Side-chain changes in a minibinder against ATP synthase subunit delta

The site on ATP synthase subunit delta posed a problem of mixed chemistry. Its helices placed nonpolar and aromatic side chains beside arginines and aspartates, so a binder had to cover greasy surface while accommodating charges of both signs. The structures and outcomes described here were all computed, and none came from a laboratory measurement.

Target sequence: MSVTIVSKRYASALFDIVLASSAVDETEKELNEIKKVLKADQELNDFLVHPKITADKKKHLIAEAFKGVSTHVLHTMYLLIDRGRTNIFSEMTSEFVKLANRTKQIDDAIVYSVKPLSGAEIQSLSEVFAKKAGVTSLRVENVIDKDLIGGVKIRIGNRIYDGSVSGKLSRIERQLAGENR

Starting binder, 63 residues: MSREEKKRIFEIGYKIMKKNIDKVIQGDPVIRAILKFIFDKYFDIFDEFMPLEEFVKYYLILN

Backbone model:
């Protein structure tokens, strides 16, 4: 199994555990801090990979060096030590950050419609447009716009997805006006 | 120990883990102690045969 695949599995397991306890942001900060220390301290890295130093001694040093980090982060490092995989920590942290960023990719969306949308319609639009916008989920607010002839218009951040009839007519009118110049 | 004996031990232990891990998550200290004992005793077998993501999850849940 490649270092990349192993790193993704460790990151995904840790992410699922800390997501359930609402500790994703705190865990990300702890992982980034440990990564920073390991990058800056060659003696610590040399200690962790040393073949003659026992796993128990490595774990003791890690517990003292990173006093105050959460139990799940500490125990993830213990497992890496036990399996001789401390070299994947940096990539595991990067994969965890990718997962955390996906969760944070909850954008606000405004859906304009002629009449109120049902909960089921809002759910369906949220799923479709979250995928199109490249985010995990959308927090949707429905706003009535009686100037729409039909269909919906969706604003997600700076993007507008205009499926309304009036939006199509406006695009055609601009195209004809521009081409006559 | 033969690979086939290890695999049989894994299949039995994995079934026990899946059936009972929710009780550990819910805070049952007796079930946690039993599962941790089994997990630690057969640690290398679980590491070899269990899907890696589940192995790491069970490790974190039980410790």
């Amino acid at each position: 199994m490649s270092v990349t695949i192993v790193s993704k599995r460790y990151a995904s397991a840790l992410f699922d555990i800390v997501l359930a306890s609402s500790a994703v942001d705190e865990t990300e900060k702890e992982l980034n801090e440990i990564k920073k220390v390991l990058k800056a301290d060659q003696e610590l890295n040399d200690f962790l990979v040393h073949p003659k130093i026992t796993a128990d001694k490595k774990k003791h040093l890690i517990a003292e060096a990173f006093k105050g980090v959460s139990t799940h982060v500490l125990h993830t490092m213990y497992l890496l030590i036990d399996r001789g995989r401390t070299n994947i920590f940096s990539e595991m942290t990067s994969e965890f950050v990718k997962l955390a960023n996906r969760t944070k990719q909850i954008d606000d969306a405004i859906v304009y419609s002629v009449k109120p949308l049902s909960g089921a319609e809002i759910q369906s639009l949220s799923e479709v447009f979250a995928k199109k916008a490249g985010v995990t989920s959308l927090r949707v607010e429905n706003v009535i716009d009686k100037d729409l002839i039909g269909g919906v218009k969706i604003r997600i951040g700076n993007r507008i997805y205009d499926g309304s009839v009036s939006g199509k007519l406006s695009r055609i009118e601009r195209q004809l006006a521009g081409e006559n110049r | 120990m033969s690979r086939e004996e290890k695999k049989r031990i894994f299949e039995i232990g994995y079934k026990i883990m899946k059936k009972n891990i929710d009780k550990v998550i819910q805070g049952d200290p007796v079930i946690r102690a039993i599962l941790k004992f089994i997990f630690d005793k057969y640690f290398d077998i679980f590491d070899e045969f269990m899907p890696l993501e589940e192995f790491v999850k069970y490790y974190l849940i039980l410790n």

In the starting model, the binder's third helix lay across the target from Val6 to Ile17 and against its His75 and Leu79, while the second helix reached target Arg83. Each mutant was made from the best design so far, called the incumbent, and compared with it.

Predicted affinity after V56N stood far below that of the incumbent. Binder Val56, in the third helix, had nestled against target Tyr10, Ala13 and Leu79, and the mutant could not be docked reliably. Asparagine is similar in size but polar, and burying its amide in this largely nonpolar patch would probably cost hydration without supplying hydrogen-bond partners.

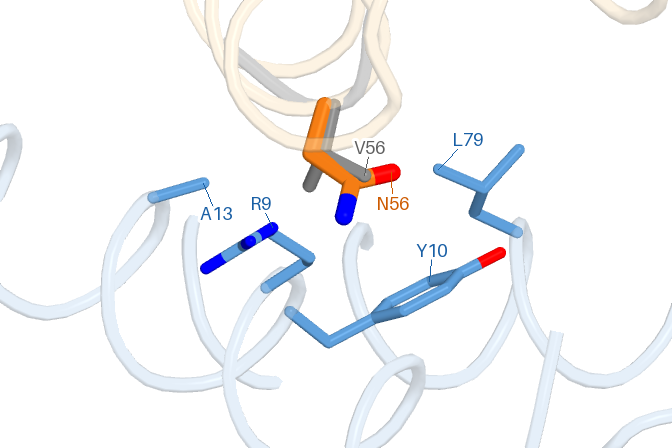
V56N laid onto the earlier design's pose near target Arg9, Tyr10, Ala13 and Leu79, with the old side chain gray, the new one orange and target residues blue. Throughout, dashed lines are the polar contacts of just the one model drawn; a bond that most other predictions lack is treated as absent in the text.

The mutant combining D47E and L52D was expected to come out far behind the incumbent. Binder Asp47, in the second helix, had formed a salt bridge with target Arg83, and Leu52, in the third, had rested on target Val6, Arg9 and Tyr10. No dependable binding geometry emerged. Replacing a hydrophobic side chain with a carboxylate was the more drastic change, but this mutant alone could not apportion the loss.

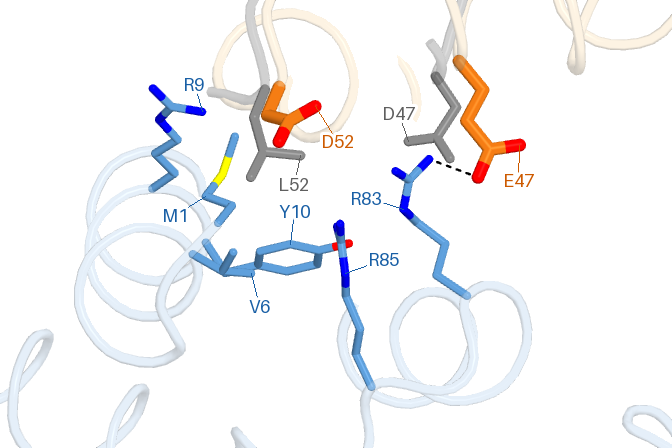
L52D and D47E, shown with target Val6, Arg9, Tyr10, Arg83 and Arg85.

The predicted effect of N63H on binding was neutral. This terminal binder residue made a backbone hydrogen bond to target His75 both before and after the change. A bond that runs through the main chain can plausibly survive an exchange of side chains. Asn63 was retained.

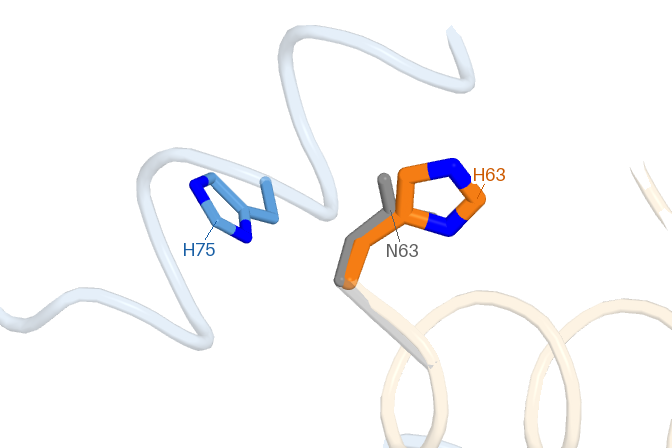
N63H beside target His75.

Under the E54I mutant, interaction with the target was predicted to be favoured. Neither glutamate nor isoleucine at this position in the binder's third helix made a persistent contact with the target, so the contacts did not explain the gain. An indirect effect on the binder's own packing or charge was possible. This mutant became the incumbent.

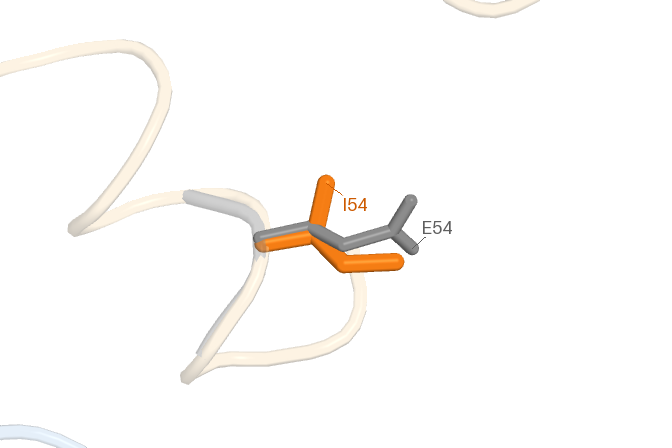
E54I, with no target residue near enough to be drawn.

With the new incumbent as the baseline, F55Q lowered predicted affinity. Binder Phe55, in the third helix, had leaned on target Leu79, whereas Gln55 hydrogen-bonded to target Arg83. Binder Phe43 also gained contact with target Asp82 and a backbone hydrogen bond to Arg83, and binder Asp47 gained a salt bridge to target Arg85. These largely polar additions apparently failed to repay the loss of an aromatic ring against the leucine.

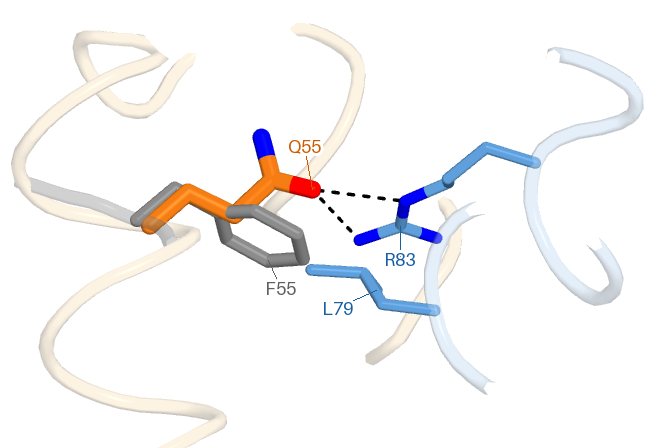
F55Q with target Leu79 and Arg83.

After K57E, the binder was predicted to bind far more loosely. Its Lys57, in the third helix, had touched target Ala13 and formed a salt bridge with Asp16. Glu57 still reached Ala13 but set a negative charge beside Asp16, and binder Glu53 lost its hydrogen bond to target Ser12. Because Glu53 already lay near Asp16, the reversal probably crowded acids together while removing the charge that had offset them.

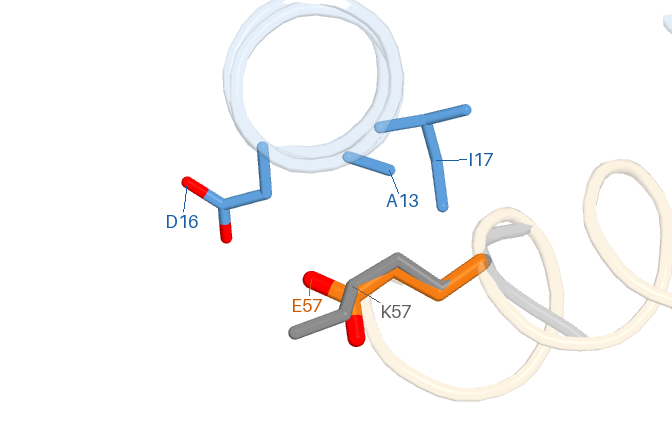
K57E with target Ala13, Asp16 and Ile17.

Computed affinity after D47E together with L52T stood below that of the incumbent. Binder Glu47 kept its hold on target Arg83 and added a salt bridge to Arg85. Binder Thr52 still met target Arg9 and Tyr10 but no longer reached Val6. The shorter, more polar threonine was a plausible source of the loss, although the changes were not separated here.

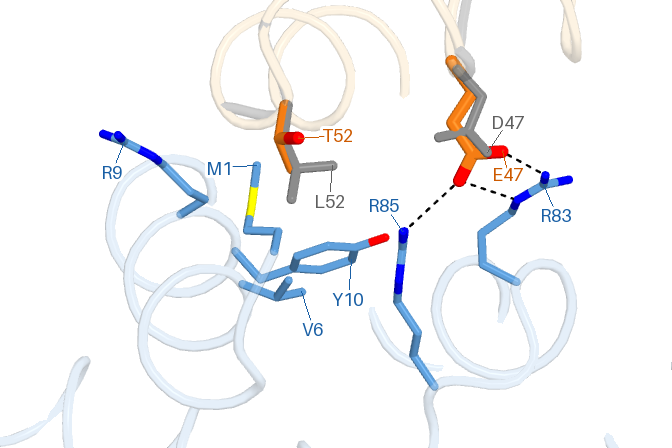
L52T and D47E, shown with target Val6, Arg9, Tyr10, Arg83 and Arg85.

D47E alone was expected to come out level with the incumbent. The longer acid again bridged to target Arg85 as well as Arg83, without evident benefit, perhaps because exposed ion pairs compete with water. This pointed to the changes at binder position 52 as the likely cause of the losses in both earlier double mutants. Asp47 stayed in place.

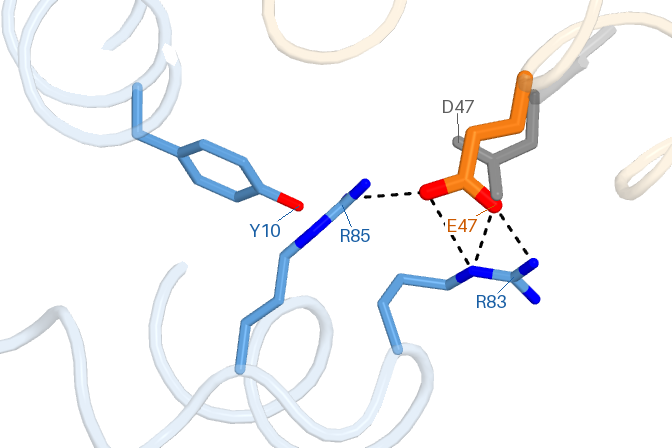
D47E with target Tyr10, Arg83 and Arg85.

The modelled effect of D44E with L52Q on binding was strongly negative. Binder position 44, in the second helix, kept its salt bridge to target Arg83. Binder Gln52 touched only target Arg9, giving up Val6 and Tyr10, and neighbouring Glu53 lost its contact with Arg9. Lost hydrophobic packing was the likelier explanation, though D44E was not examined alone.

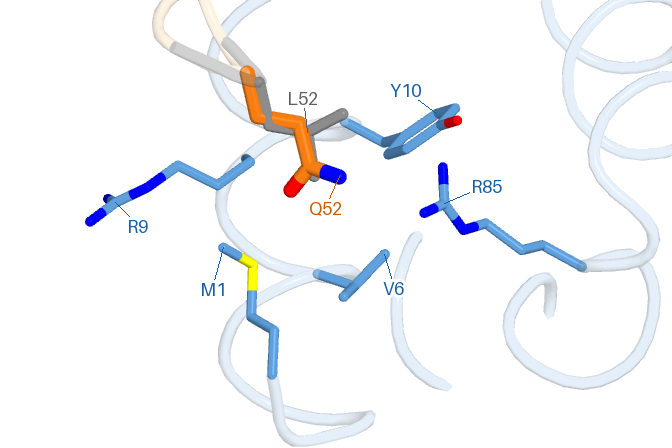
L52Q with target Val6, Arg9 and Tyr10.

Under the V30E mutant, interaction with the target was predicted to be essentially unaffected. This position in the binder's second helix had no lasting contact with the target as either valine or glutamate, which may be why the added charge mattered little. The change was not kept.

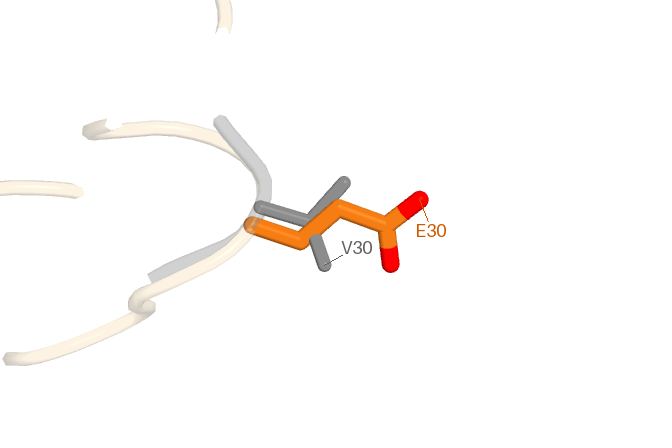
V30E, with no target residue within drawing range.

Relative to the incumbent, D47A raised predicted affinity. Binder Asp47 had lain against target Arg83 and paired with its charge, whereas alanine only grazed it, and the salt bridge from binder Asp44 to Arg83 disappeared too. The contacts thus offered no direct explanation, although alanine's preference for helices may have helped. Together with the neutral D47E result, this suggested that ion pairs here contributed little. The mutant, carrying E54I and D47A, became the incumbent.

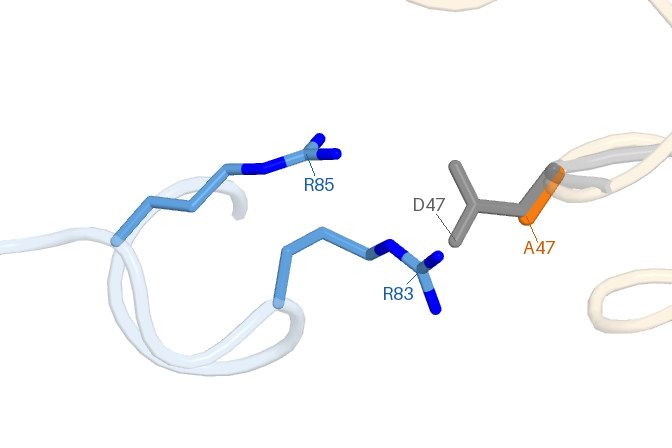
D47A with target Arg83 and Arg85.

After Y59L, the binder was expected to bind much more loosely. Its Tyr59, in the third helix, had packed against target His75 and Leu79, and with leucine the placement of the binder became uncertain. Hydrophobicity alone was apparently insufficient, and the reach or flat face of the ring may have been needed to span these residues.

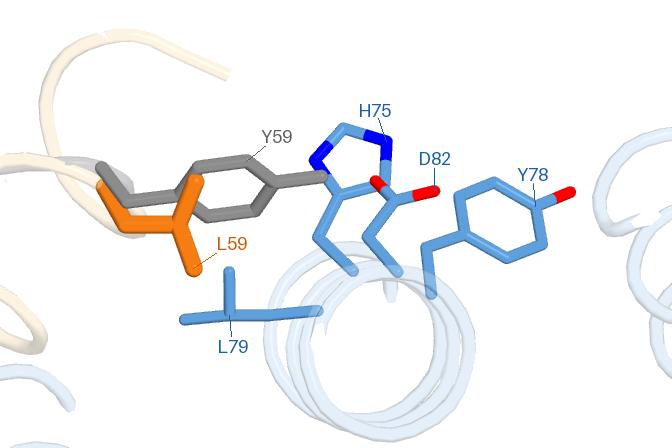
Y59L laid onto the earlier design's pose, with target His75, Tyr78, Leu79 and Asp82.

Predicted affinity after F43Y and I61L stood level with that of the incumbent. In the binder's second helix, Phe43 had rested on target Leu79 and Arg83, whereas Tyr43 only brushed these and Asp82. In the third helix, Leu61 met target Ile17 as Ile61 had. Both conservative changes seemed tolerated, though opposing effects could have cancelled, and neither was carried forward.

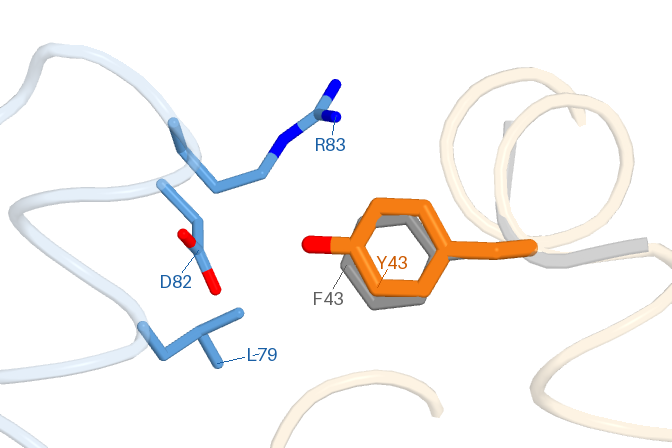
F43Y with target Leu79, Asp82 and Arg83.

F43I was expected to come out about even with the incumbent. Binder Ile43 lost the contact with target Leu79 and scarcely reached Arg83, while binder Asp44 regained its salt bridge to that arginine. Close packing at position 43 therefore appeared dispensable, and the incumbent was unchanged.

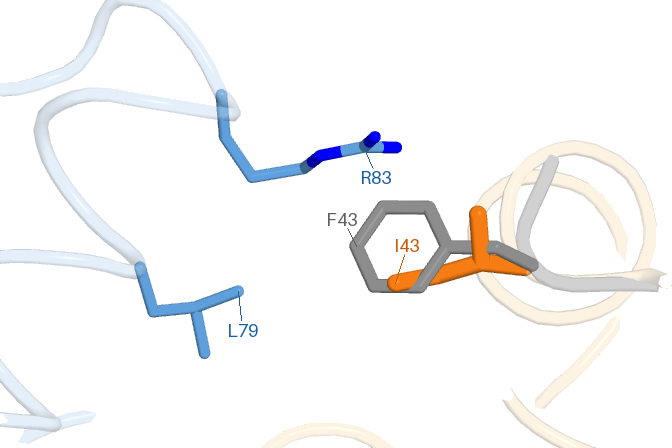
F43I with target Leu79 and Arg83.

The predicted effect of L52T alone was negative. Binder Thr52 again kept target Arg9 and Tyr10 but lost Val6, and a new contact between binder Ala47 and target Arg83 did not make up the difference. With this change isolated, the evidence supported a need for leucine's nonpolar reach, consistent with the setbacks in the mutants carrying aspartate or glutamine here.

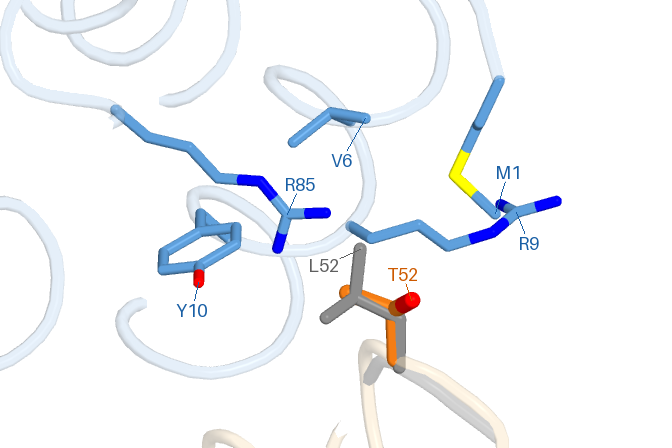
L52T with target Val6, Arg9 and Tyr10.

Under the E53M mutant, interaction with the target was predicted to be strongly disfavoured. Binder Glu53, in the third helix, had lain against target Arg9, Ser12 and Ala13 and hydrogen-bonded to Ser12. Methionine removed the like charge near target Asp16, yet the complex could no longer be modelled with confidence. The hydrogen bond, and perhaps general attraction to Arg9, seemed to outweigh that repulsion.

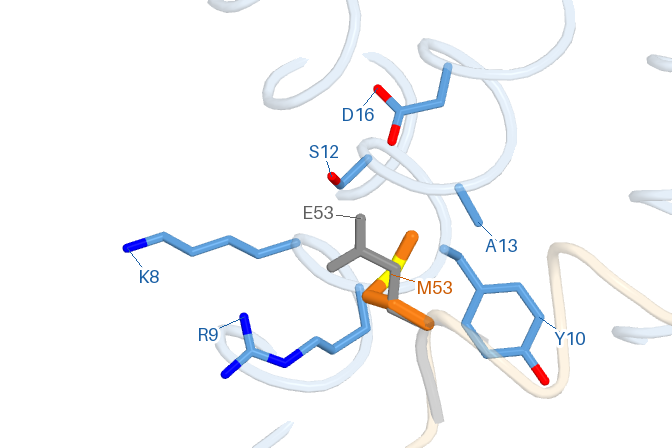
E53M laid onto the earlier design's pose, with target Arg9, Ser12, Ala13 and Asp16.

Against the incumbent, I12E with P51D raised predicted affinity. Binder position 12 lay in the first helix and position 51 in the loop before the third, and neither engaged the target steadily before or after. The contacts left the gain unexplained, and neither change could be credited separately. Both were kept.

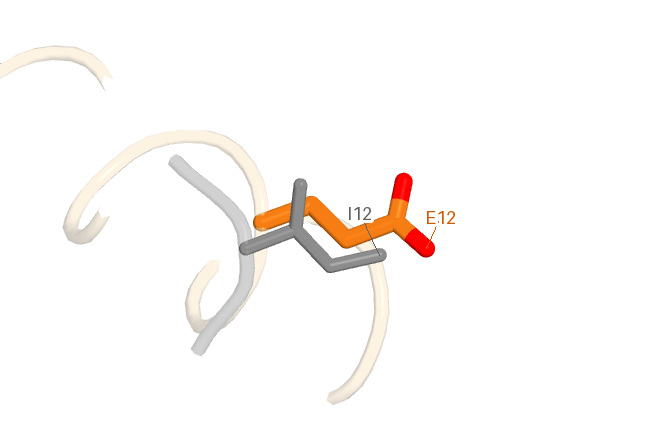
I12E, with no target residue close enough to appear.

That mutant was the best design overall, carrying I12E, D47A, P51D and E54I. Its modelled interface was confident, and its predicted binding was far better than that of the starting design.

Final binder: MSREEKKRIFEEGYKIMKKNIDKVIQGDPVIRAILKFIFDKYFDIFAEFMDLEIFVKYYLILN

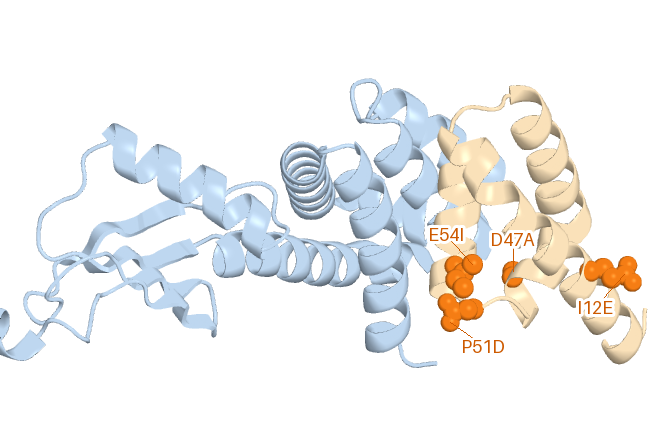
The whole final complex, with the target pale blue, the binder pale orange and side chains that differ from the start as orange spheres.

The predictions favoured an interface carried by the binder's third helix. They preferred leucine at 52 against target Val6, Arg9 and Tyr10, nonpolar valine at 56 against Tyr10, Ala13 and Leu79, and aromatic rings at 55 and 59 against Leu79, with the latter also on His75. Binder Leu60 and Ile61 covered target Ile17, although Leu60 was never varied and Ile61 only conservatively. Beside this core, the predictions favoured binder Glu53 hydrogen-bonded to target Ser12 and binder Lys57 paired with target Asp16.

The changes to avoid were polar replacements at binder positions 52, 55 and 56, loss of the ring at 59, methionine at 53 and an acid at 57. Positions 30, 43 and 63 tolerated the replacements tried, and extra salt bridges to target Arg85 brought no predicted gain. The computed improvements came from keeping the third helix's contacts intact, placing alanine at the interface edge at 47, and changing residues that made no steady contact with the target.